A single aspartate stands out on the helical face of this target, an LTXXQ motif family protein from Dyadobacter: it gathers hydrogen bonds from both CDR1 and CDR2 of the starting nanobody. All the structures and binding outcomes here are computed, not measured.

Target sequence: MRFFAIAIFAFFVGMHQAQAQNFKAELKKLDSEIKAAYKNKKLTELEYSKLQREQDVILAAIEKAQADDIVTPDEKNKIHSKIVRSKKRLAKYKTNREVY

Starting nanobody: EVQLVESGGGLVEAGGSLRLSCVASGLTFSIYYMAWFRQVPGQEREFVSHISGGSGSTYYADSVKGRFTISRDNAKNAMYLQMNELKPDDTAVYYCAATEGLPIRSRLPESYDFWGQGTQVTVSS

The two are predicted to dock like this:
């Protein structure tokens, strides 16, 4: 039991650290998806502008956290929540296609 | 082929103003992050300002904040840098830079894929 608990704890710590390092990768992937949707005319100009503003806010939050060298669990959770919300908005806008 | 062409550099007295332009071709301009960098001979390129494509969100180096204003006109495929209250320390070659991807380290030159030829700004005391 204790050996399994230690291994599980070390695995969860490693997963949390890897997930924290992946916020930048997650944001870059989301940004690429937004731009692809825009180029394929699945987003209006207003929808693209709103999504891009969200990406800019998230990027600024990541850069501020890096500059302080102190990234708290609350800061990580807030960044993740913003990414999740932006992904949901992209999905909604893509299914709400309008003829321009 | 993406091309960036700067213009608007020149000689100006301290306290004066200049407006730089960067005209882009060969790209969907509104998806590109655009930036201004500057370089004094013998030094590394220094970040000045950047502006996002879709939202137009801006960011400035502390040394130019309040004096310089970056803007873009996506209809004209152009980015601008209005430089006011110029100081001799602003003397440099100014470069326009662009990247399609989100520049996680947006203040570093390696985050940008395309560069213009540069335009000289000289501020006399």
């Amino acid at each position: 039991m204790r050996f399994f608990a230690i291994a599980i704890f070390a695995f969860f710590v490693g997963m949390h650290q890897a997930q924290a390092q992946n916020f930048k990768a997650e944001l870059k992937k989301l940004d690429s998806e937004i731009k692809a949707a825009y180029k394929n005319k699945k987003l209006t100009e207003l929808e693209y502008s709103k999504l891009q503003r969200e990406q800019d806010v998230i990027l600024a939050a990541i850069e501020k956290a890096q500059a302080d060298d102190i990234v708290t669990p609350d800061e990580k959770n807030k960044i993740h929540s913003k990414i999740v919300r932006s992904k949901k908005r992209l999905a909604k806008y893509k299914t709400n296609r309008e003829v321009y | 082929e993406v091309q960036l062409v700067e213009s608007g550099g020149g000689l100006v007295e301290a306290g004066g103003s200049l407006r730089l332009s960067c005209v882009a071709s060969g790209l969907t301009f509104s998806i590109y992050y655009m930036a201004w960098f500057r370089q004094v001979p013998g030094q590394e390129r220094e970040f000045v300002s950047h502006i996002s494509g879709g939202s137009g969100s801006t960011y400035y180096a502390d040394s130019v904040k309040g004096r310089f204003t970056i803007s873009r006109d996506n209809a004209k495929n152009a980015m601008y840098l209005q430089m006011n209250e110029l100081k001799p320390d602003d003397t440099a070659v100014y470069y326009c830079a662009a990247t399609e991807g989100l520049p996680i380290r947006s203040r570093l030159p390696e985050s940008y894929d395309f560069w213009g030829q540069g335009t000289q700004v000289t501020v006399s005391s």

Numbering runs sequentially along each chain, without an antibody scheme. That aspartate is the target's Asp56, with Gln52 and Arg53 nearby. CDR1 also lies against the target's Lys35, Tyr38 and Lys39, while CDR3 reaches across to its Asp31, Lys28 and Lys24. The starting design is our first lead.

## Leu102 to Asn

Changing Leu102 to Asn in CDR3 is predicted to undermine the interaction badly. The leucine packs against the target's Leu27, Asp31 and Leu59, and the mutant finds no reliable pose. In this background, a small amide apparently cannot make up for that hydrophobic contact.

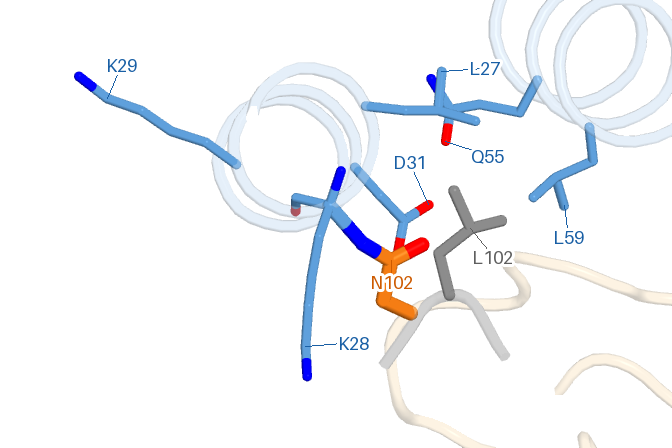
Leu102 to Asn near the target's Leu27, Asp31 and Leu59, with the old side chain gray, the new one orange and target residues blue. Here and below, any dashes link polar atoms that lie close in one sampled model; some don't hold up in repeat predictions, and the text doesn't count them.

## Ile31 to Pro

The predicted outcome of Ile31 to Pro in CDR1 is a large loss of binding. Isoleucine rests on the target's Lys35, Tyr38 and Lys39, with a backbone hydrogen bond to Lys35. Proline, which gives no convincing complex, may shorten that reach and bend the loop.

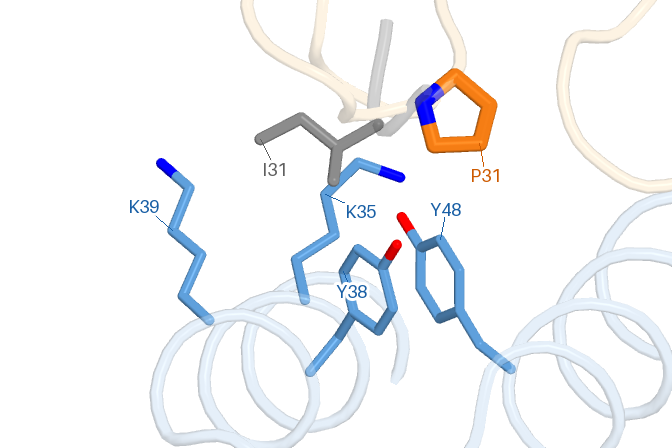
Ile31 to Pro beside the target's Lys35, Tyr38 and Lys39.

## Ile31 to Leu, Ser52 to Asn and Leu102 to Asn

With Ile31 to Leu, Ser52 to Asn and Leu102 to Asn together, the nanobody is predicted to bind more tightly, and this becomes the current lead. Leu31 keeps the packing but drops the backbone bond. In CDR2, Asn52 retains serine's hydrogen bond to the target's Asp56, packs against it and also bonds to the target's Gln52. Asn102 trades the hydrophobic contacts for a hydrogen bond to the target's Gln55, while still holding its Asp31.

No single change can take the credit yet. Asn102 fares badly alone, so its effect evidently depends on its companions.

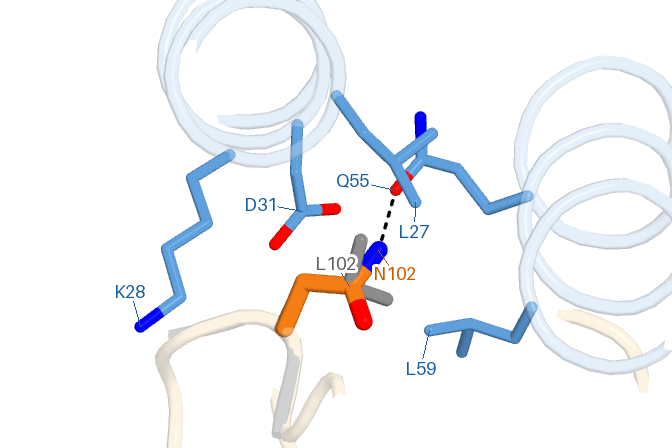
Leu102 to Asn among the target's Leu27, Asp31, Gln55 and Leu59.

## Ser55 to Glu

The computed effect of Ser55 to Glu in CDR2 is strongly unfavorable. The serine nestles against the target's Gln52 and Arg53 and hydrogen-bonds to its Asp56. Glutamate yields no dependable pose, plausibly because it brings bulk and negative charge to that aspartate.

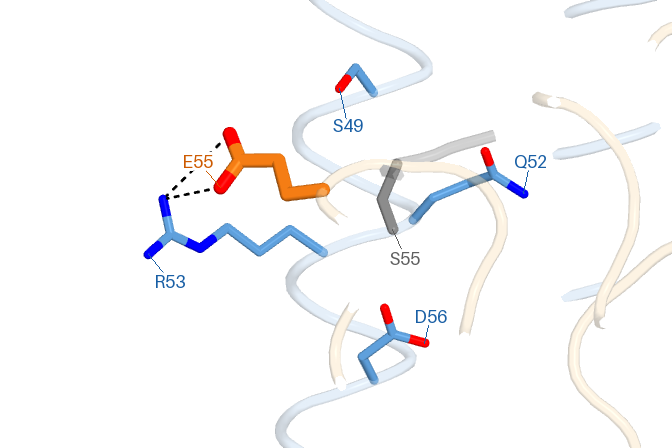
Ser55 to Glu by the target's Gln52, Arg53 and Asp56.

## Asn52 to Ser

For Asn52 back to Ser, the prediction is much worse binding. Asparagine bridges the target's Gln52 and Asp56, and without it the complex becomes uncertain. This isolates Asn52 as necessary alongside Leu31 and Asn102, perhaps because the shorter serine cannot reach both partners.

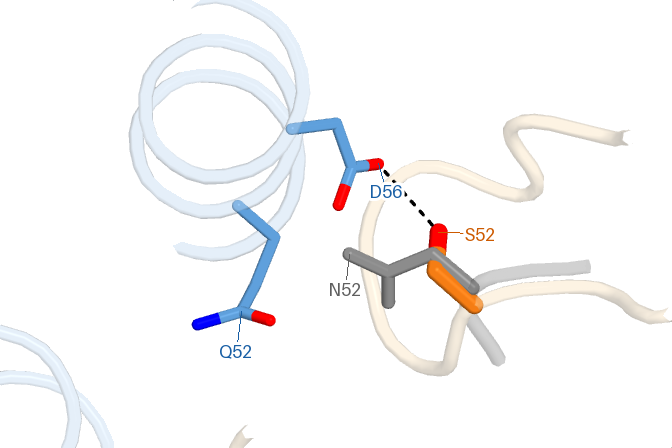
Asn52 to Ser facing the target's Gln52 and Asp56.

## Leu31 to Tyr

Relative to the current lead, Leu31 to Tyr makes the modelled interaction weaker. The ring still touches the target's Tyr38 and Lys39 but gives up its Lys35. An aromatic may fit less neatly here than a branched aliphatic side chain.

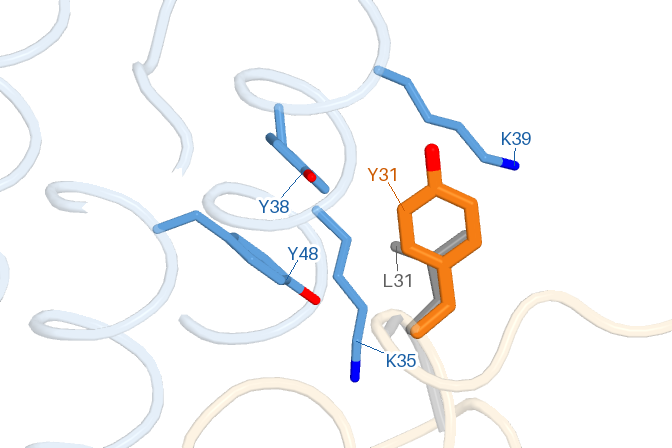
Leu31 to Tyr against the target's Lys35, Tyr38 and Lys39.

## Leu31 to Pro

Leu31 to Pro is expected to undermine the interaction severely. Of leucine's partners on the target, proline keeps only Tyr38. The binder's Asn52 and Ser57 also stop packing on the target's Asp56, and Asn102 loses the target's Gln55, suggesting a shift across the interface.

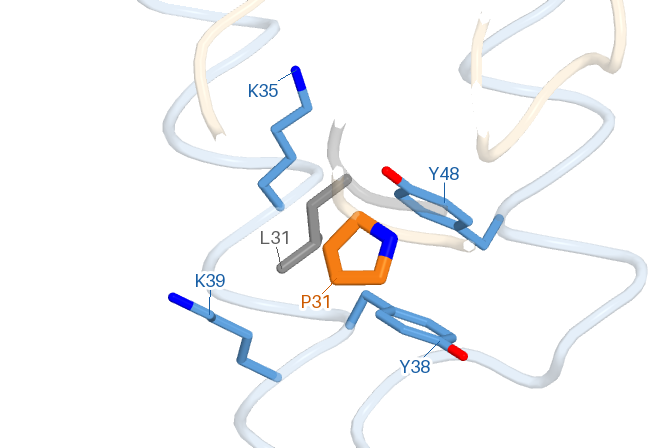
Leu31 to Pro near the target's Lys35, Tyr38 and Lys39.

## Ser55 to Thr

The modelled outcome of Ser55 to Thr is a steep loss of binding. Threonine keeps a hydroxyl that could bond to the target's Asp56, yet no pose is trustworthy. I suspect the extra methyl crowds the target's Gln52 and Arg53 or strains the CDR2 turn.

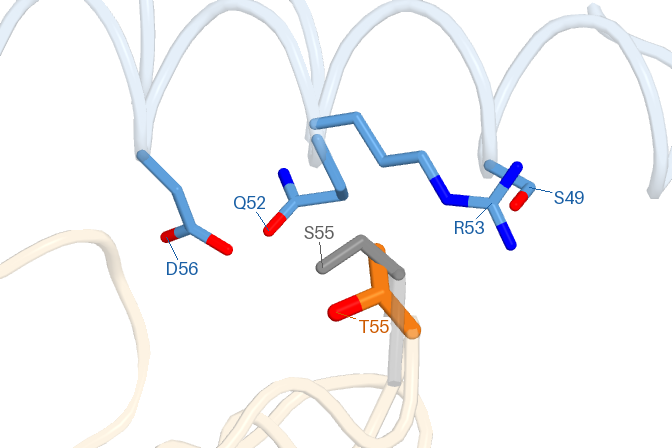
Ser55 to Thr beside the target's Gln52, Arg53 and Asp56.

## Ser55 to Asn

With Ser55 to Asn, the nanobody is predicted to bind far more loosely. An amide could in principle replace serine's hydrogen bond to the target's Asp56, but the mutant does not dock convincingly. Size and geometry seem to matter as much as polarity.

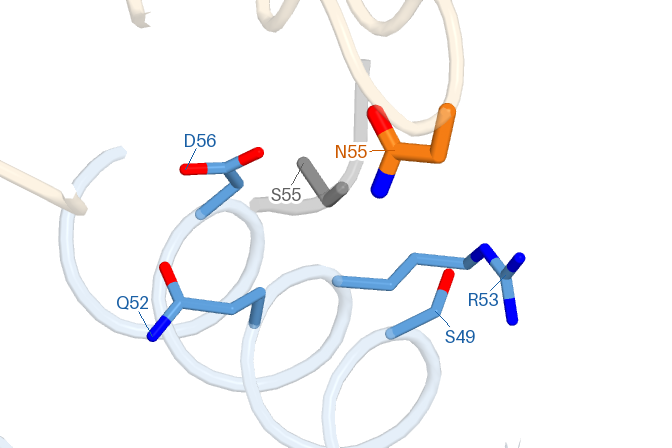
Ser55 to Asn with the target's Gln52, Arg53 and Asp56.

## Leu31 to Ile

The predicted effect of Leu31 back to Ile is about neutral, so the current lead keeps leucine. Isoleucine packs on the target's Tyr38 and Lys39 but not its Lys35. Tyrosine makes those same contacts and does worse, so contacts alone don't explain the difference. Leu31 probably contributes little to the triple mutant's gain.

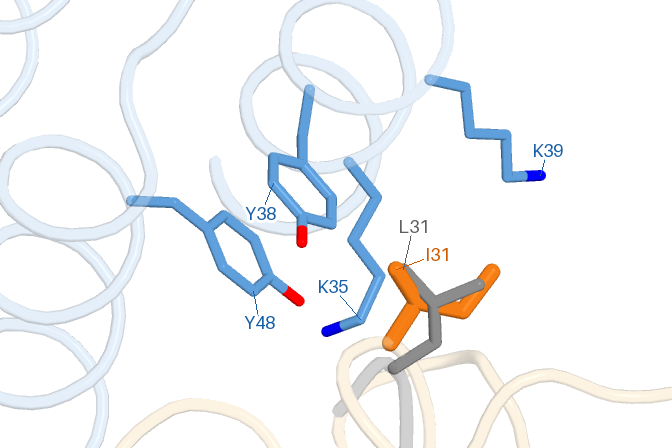
Leu31 to Ile next to the target's Lys35, Tyr38 and Lys39.

## Gly101 to Pro

Gly101 to Pro in CDR3 likely improves binding in the model, and joins the current lead. Glycine only grazes the target's Asp31, and proline merely brushes its Asp31 and Lys35, although the binder's Leu31 gains a backbone hydrogen bond to Lys35. My inference is that proline stiffens the loop in a useful shape.

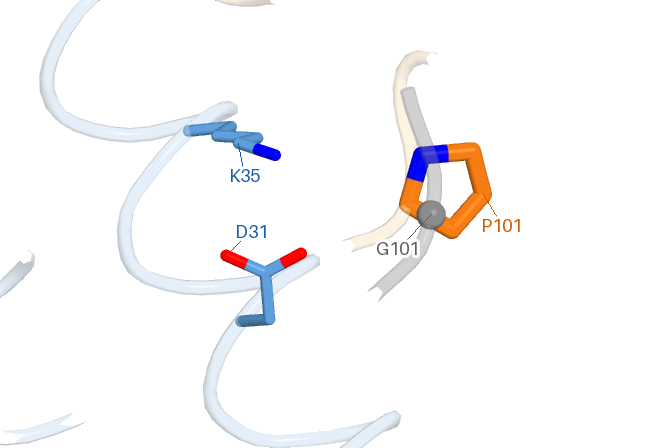
Gly101 to Pro near the target's Asp31 and Lys35.

## Ser55 to His

Compared with the current lead, Ser55 to His makes the computed interaction much weaker. Serine's snug fit against the target's Gln52, Arg53 and Asp56 gives way to an unresolved complex. The imidazole is presumably too large.

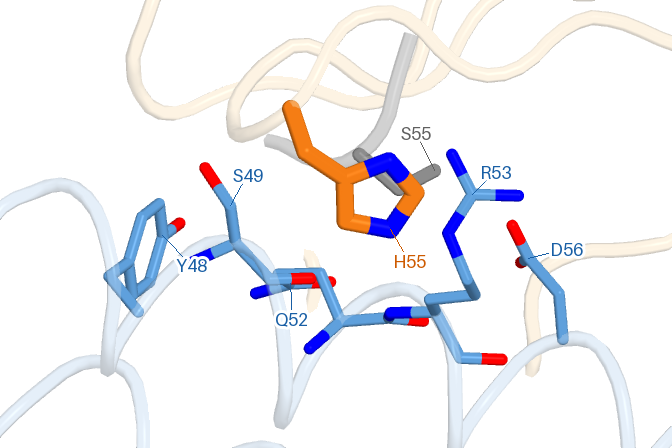
Ser55 to His among the target's Gln52, Arg53 and Asp56.

## Leu31 to Phe

Leu31 to Phe is predicted to weaken the interaction sharply. Leucine now both bonds to the target's Lys35 and packs along its Lys35, Tyr38 and Lys39, whereas phenylalanine gives no credible pose. As with tyrosine, the ring seems the wrong shape.

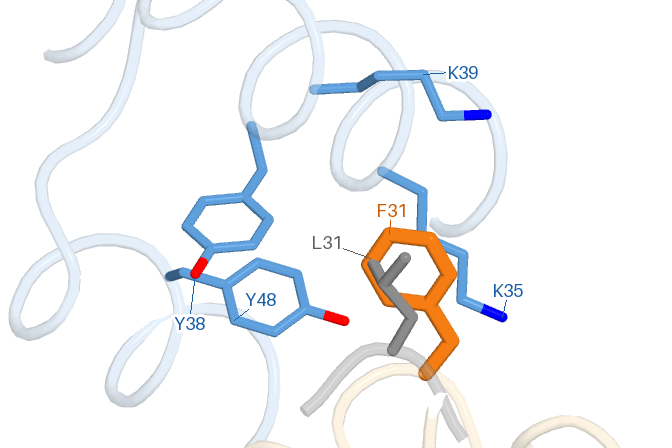
Leu31 to Phe by the target's Lys35, Tyr38 and Lys39.

## Gly54 to Phe, Ser55 to Arg and Pro103 to Phe

The expected outcome of Gly54 to Phe, Ser55 to Arg and Pro103 to Phe together is a major loss of binding. Gly54 skims the target's Tyr48, Ser49 and Gln52, Ser55 bonds to its Asp56, and Pro103 lightly touches its Leu59. With all three enlarged, no reliable complex forms. Crowding is plausible, but I cannot pin it on one change.

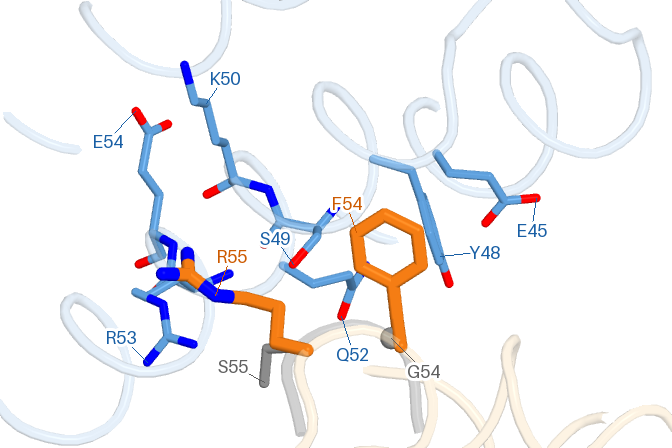
Ser55 to Arg and Gly54 to Phe, laid onto the earlier design's pose, near the target's Tyr48, Ser49, Gln52 and Arg53.

## Asn102 to Asp

With Asn102 to Asp, the nanobody is modelled as binding much more loosely. In the current lead, Asn102 hydrogen-bonds to the target's Asp31, Lys35 and Gln52; the mutant has no well-defined pose. Aspartate lacks the amide donor and probably repels the target's Asp31.

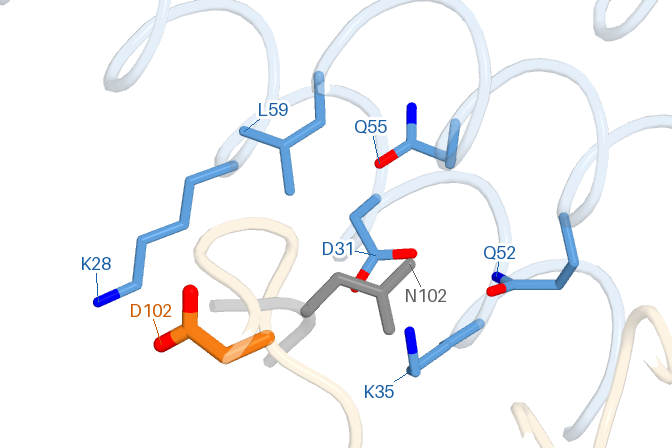
Asn102 to Asp among the target's Asp31, Lys35 and Gln52.

## Leu31 to Arg

The computed effect of Leu31 to Arg is very unfavorable. Leucine suits the hydrocarbon stems of the target's Lys35 and Lys39 and the ring of its Tyr38. Arginine cannot be placed with confidence, perhaps because its length and positive charge sit poorly between lysines.

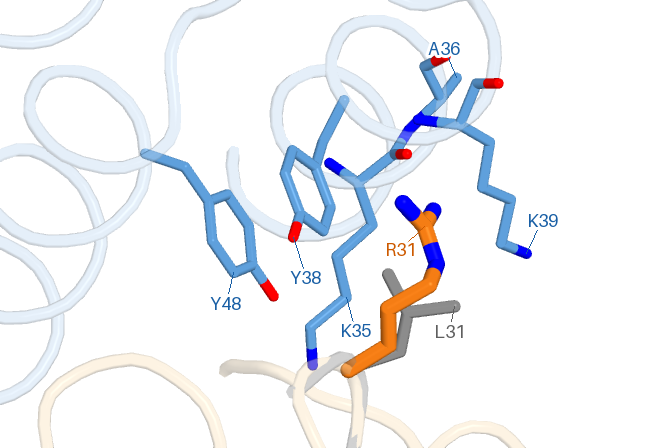
Leu31 to Arg, laid onto the earlier design's pose, beside the target's Lys35, Tyr38 and Lys39.

## Ser106 to Pro

For Ser106 to Pro in CDR3, the prediction is better binding, and the current lead takes it on. Serine scarcely reaches the target's Glu63, whereas proline packs on its Leu59. That nonpolar contact, perhaps with a firmer loop, seems to outweigh the binder's Arg105 moving close to the target's like-charged Lys24.

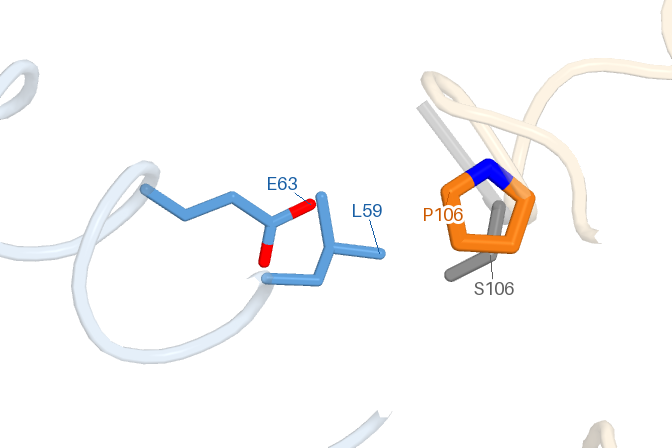
Ser106 to Pro near the target's Leu59 and Glu63.

## Tyr33 to His

Against the current lead, Tyr33 to His in CDR1 makes the predicted interaction far weaker. Tyrosine here only grazes the target's Asp56, and histidine makes no lasting contact. Yet the binder's Asn52 and Pro106 lose their packing on the target's Asp56 and Leu59, respectively, and its Arg107 loses a salt bridge to the target's Glu63. Tyr33 may be propping up the neighboring loops.

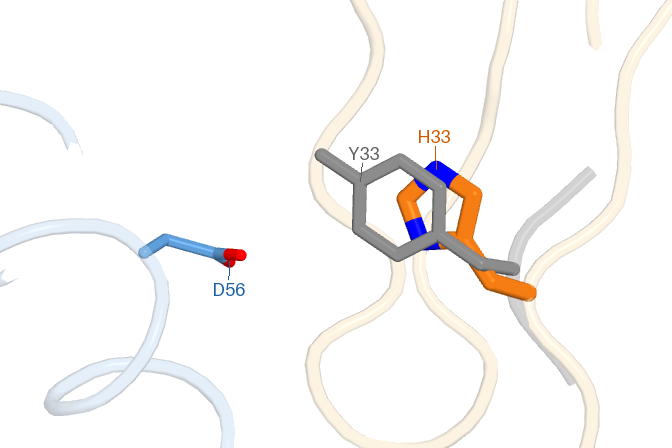
Tyr33 to His beside the target's Asp56.

## What this target wants

The best design carries Leu31, Asn52, Pro101, Asn102 and Pro106. It has a confidently modelled interface and is predicted to bind far better than the start.

Final nanobody: EVQLVESGGGLVEAGGSLRLSCVASGLTFSLYYMAWFRQVPGQEREFVSHINGGSGSTYYADSVKGRFTISRDNAKNAMYLQMNELKPDDTAVYYCAATEPNPIRPRLPESYDFWGQGTQVTVSS

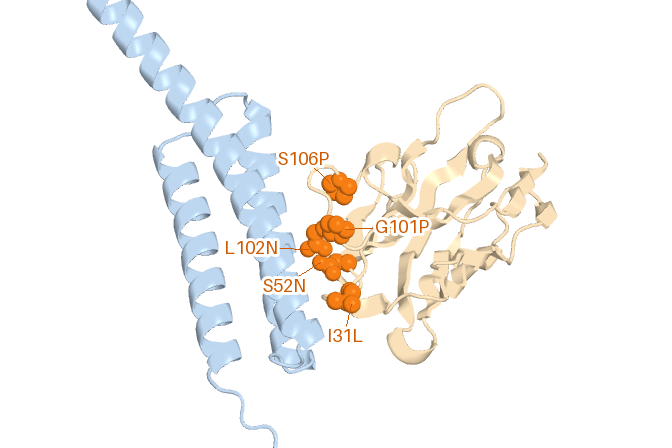
The final complex, with the target pale blue, the binder pale orange and side chains that differ from the start as orange spheres.

The predictions favor compact hydrogen-bonding side chains around the target's Asp56: the binder's Asn52, Ser55 and Ser57. Every replacement tried at 55 fares badly, even threonine. Binder position 31 wants leucine or isoleucine against the target's Tyr38 and nearby lysines, and disfavors aromatics, proline and arginine.

In CDR3, the models favor prolines at 101 and 106, and a neutral amide at 102 facing the target's Asp31, provided Asn52 accompanies it. The binder's Glu100 and Arg107 form salt bridges with the target's Lys39 and Glu63, respectively, though neither is varied here. The predictions also argue for keeping the binder's Tyr33 despite its slight direct contact, and for avoiding acidic side chains next to the target's Asp31 and Asp56.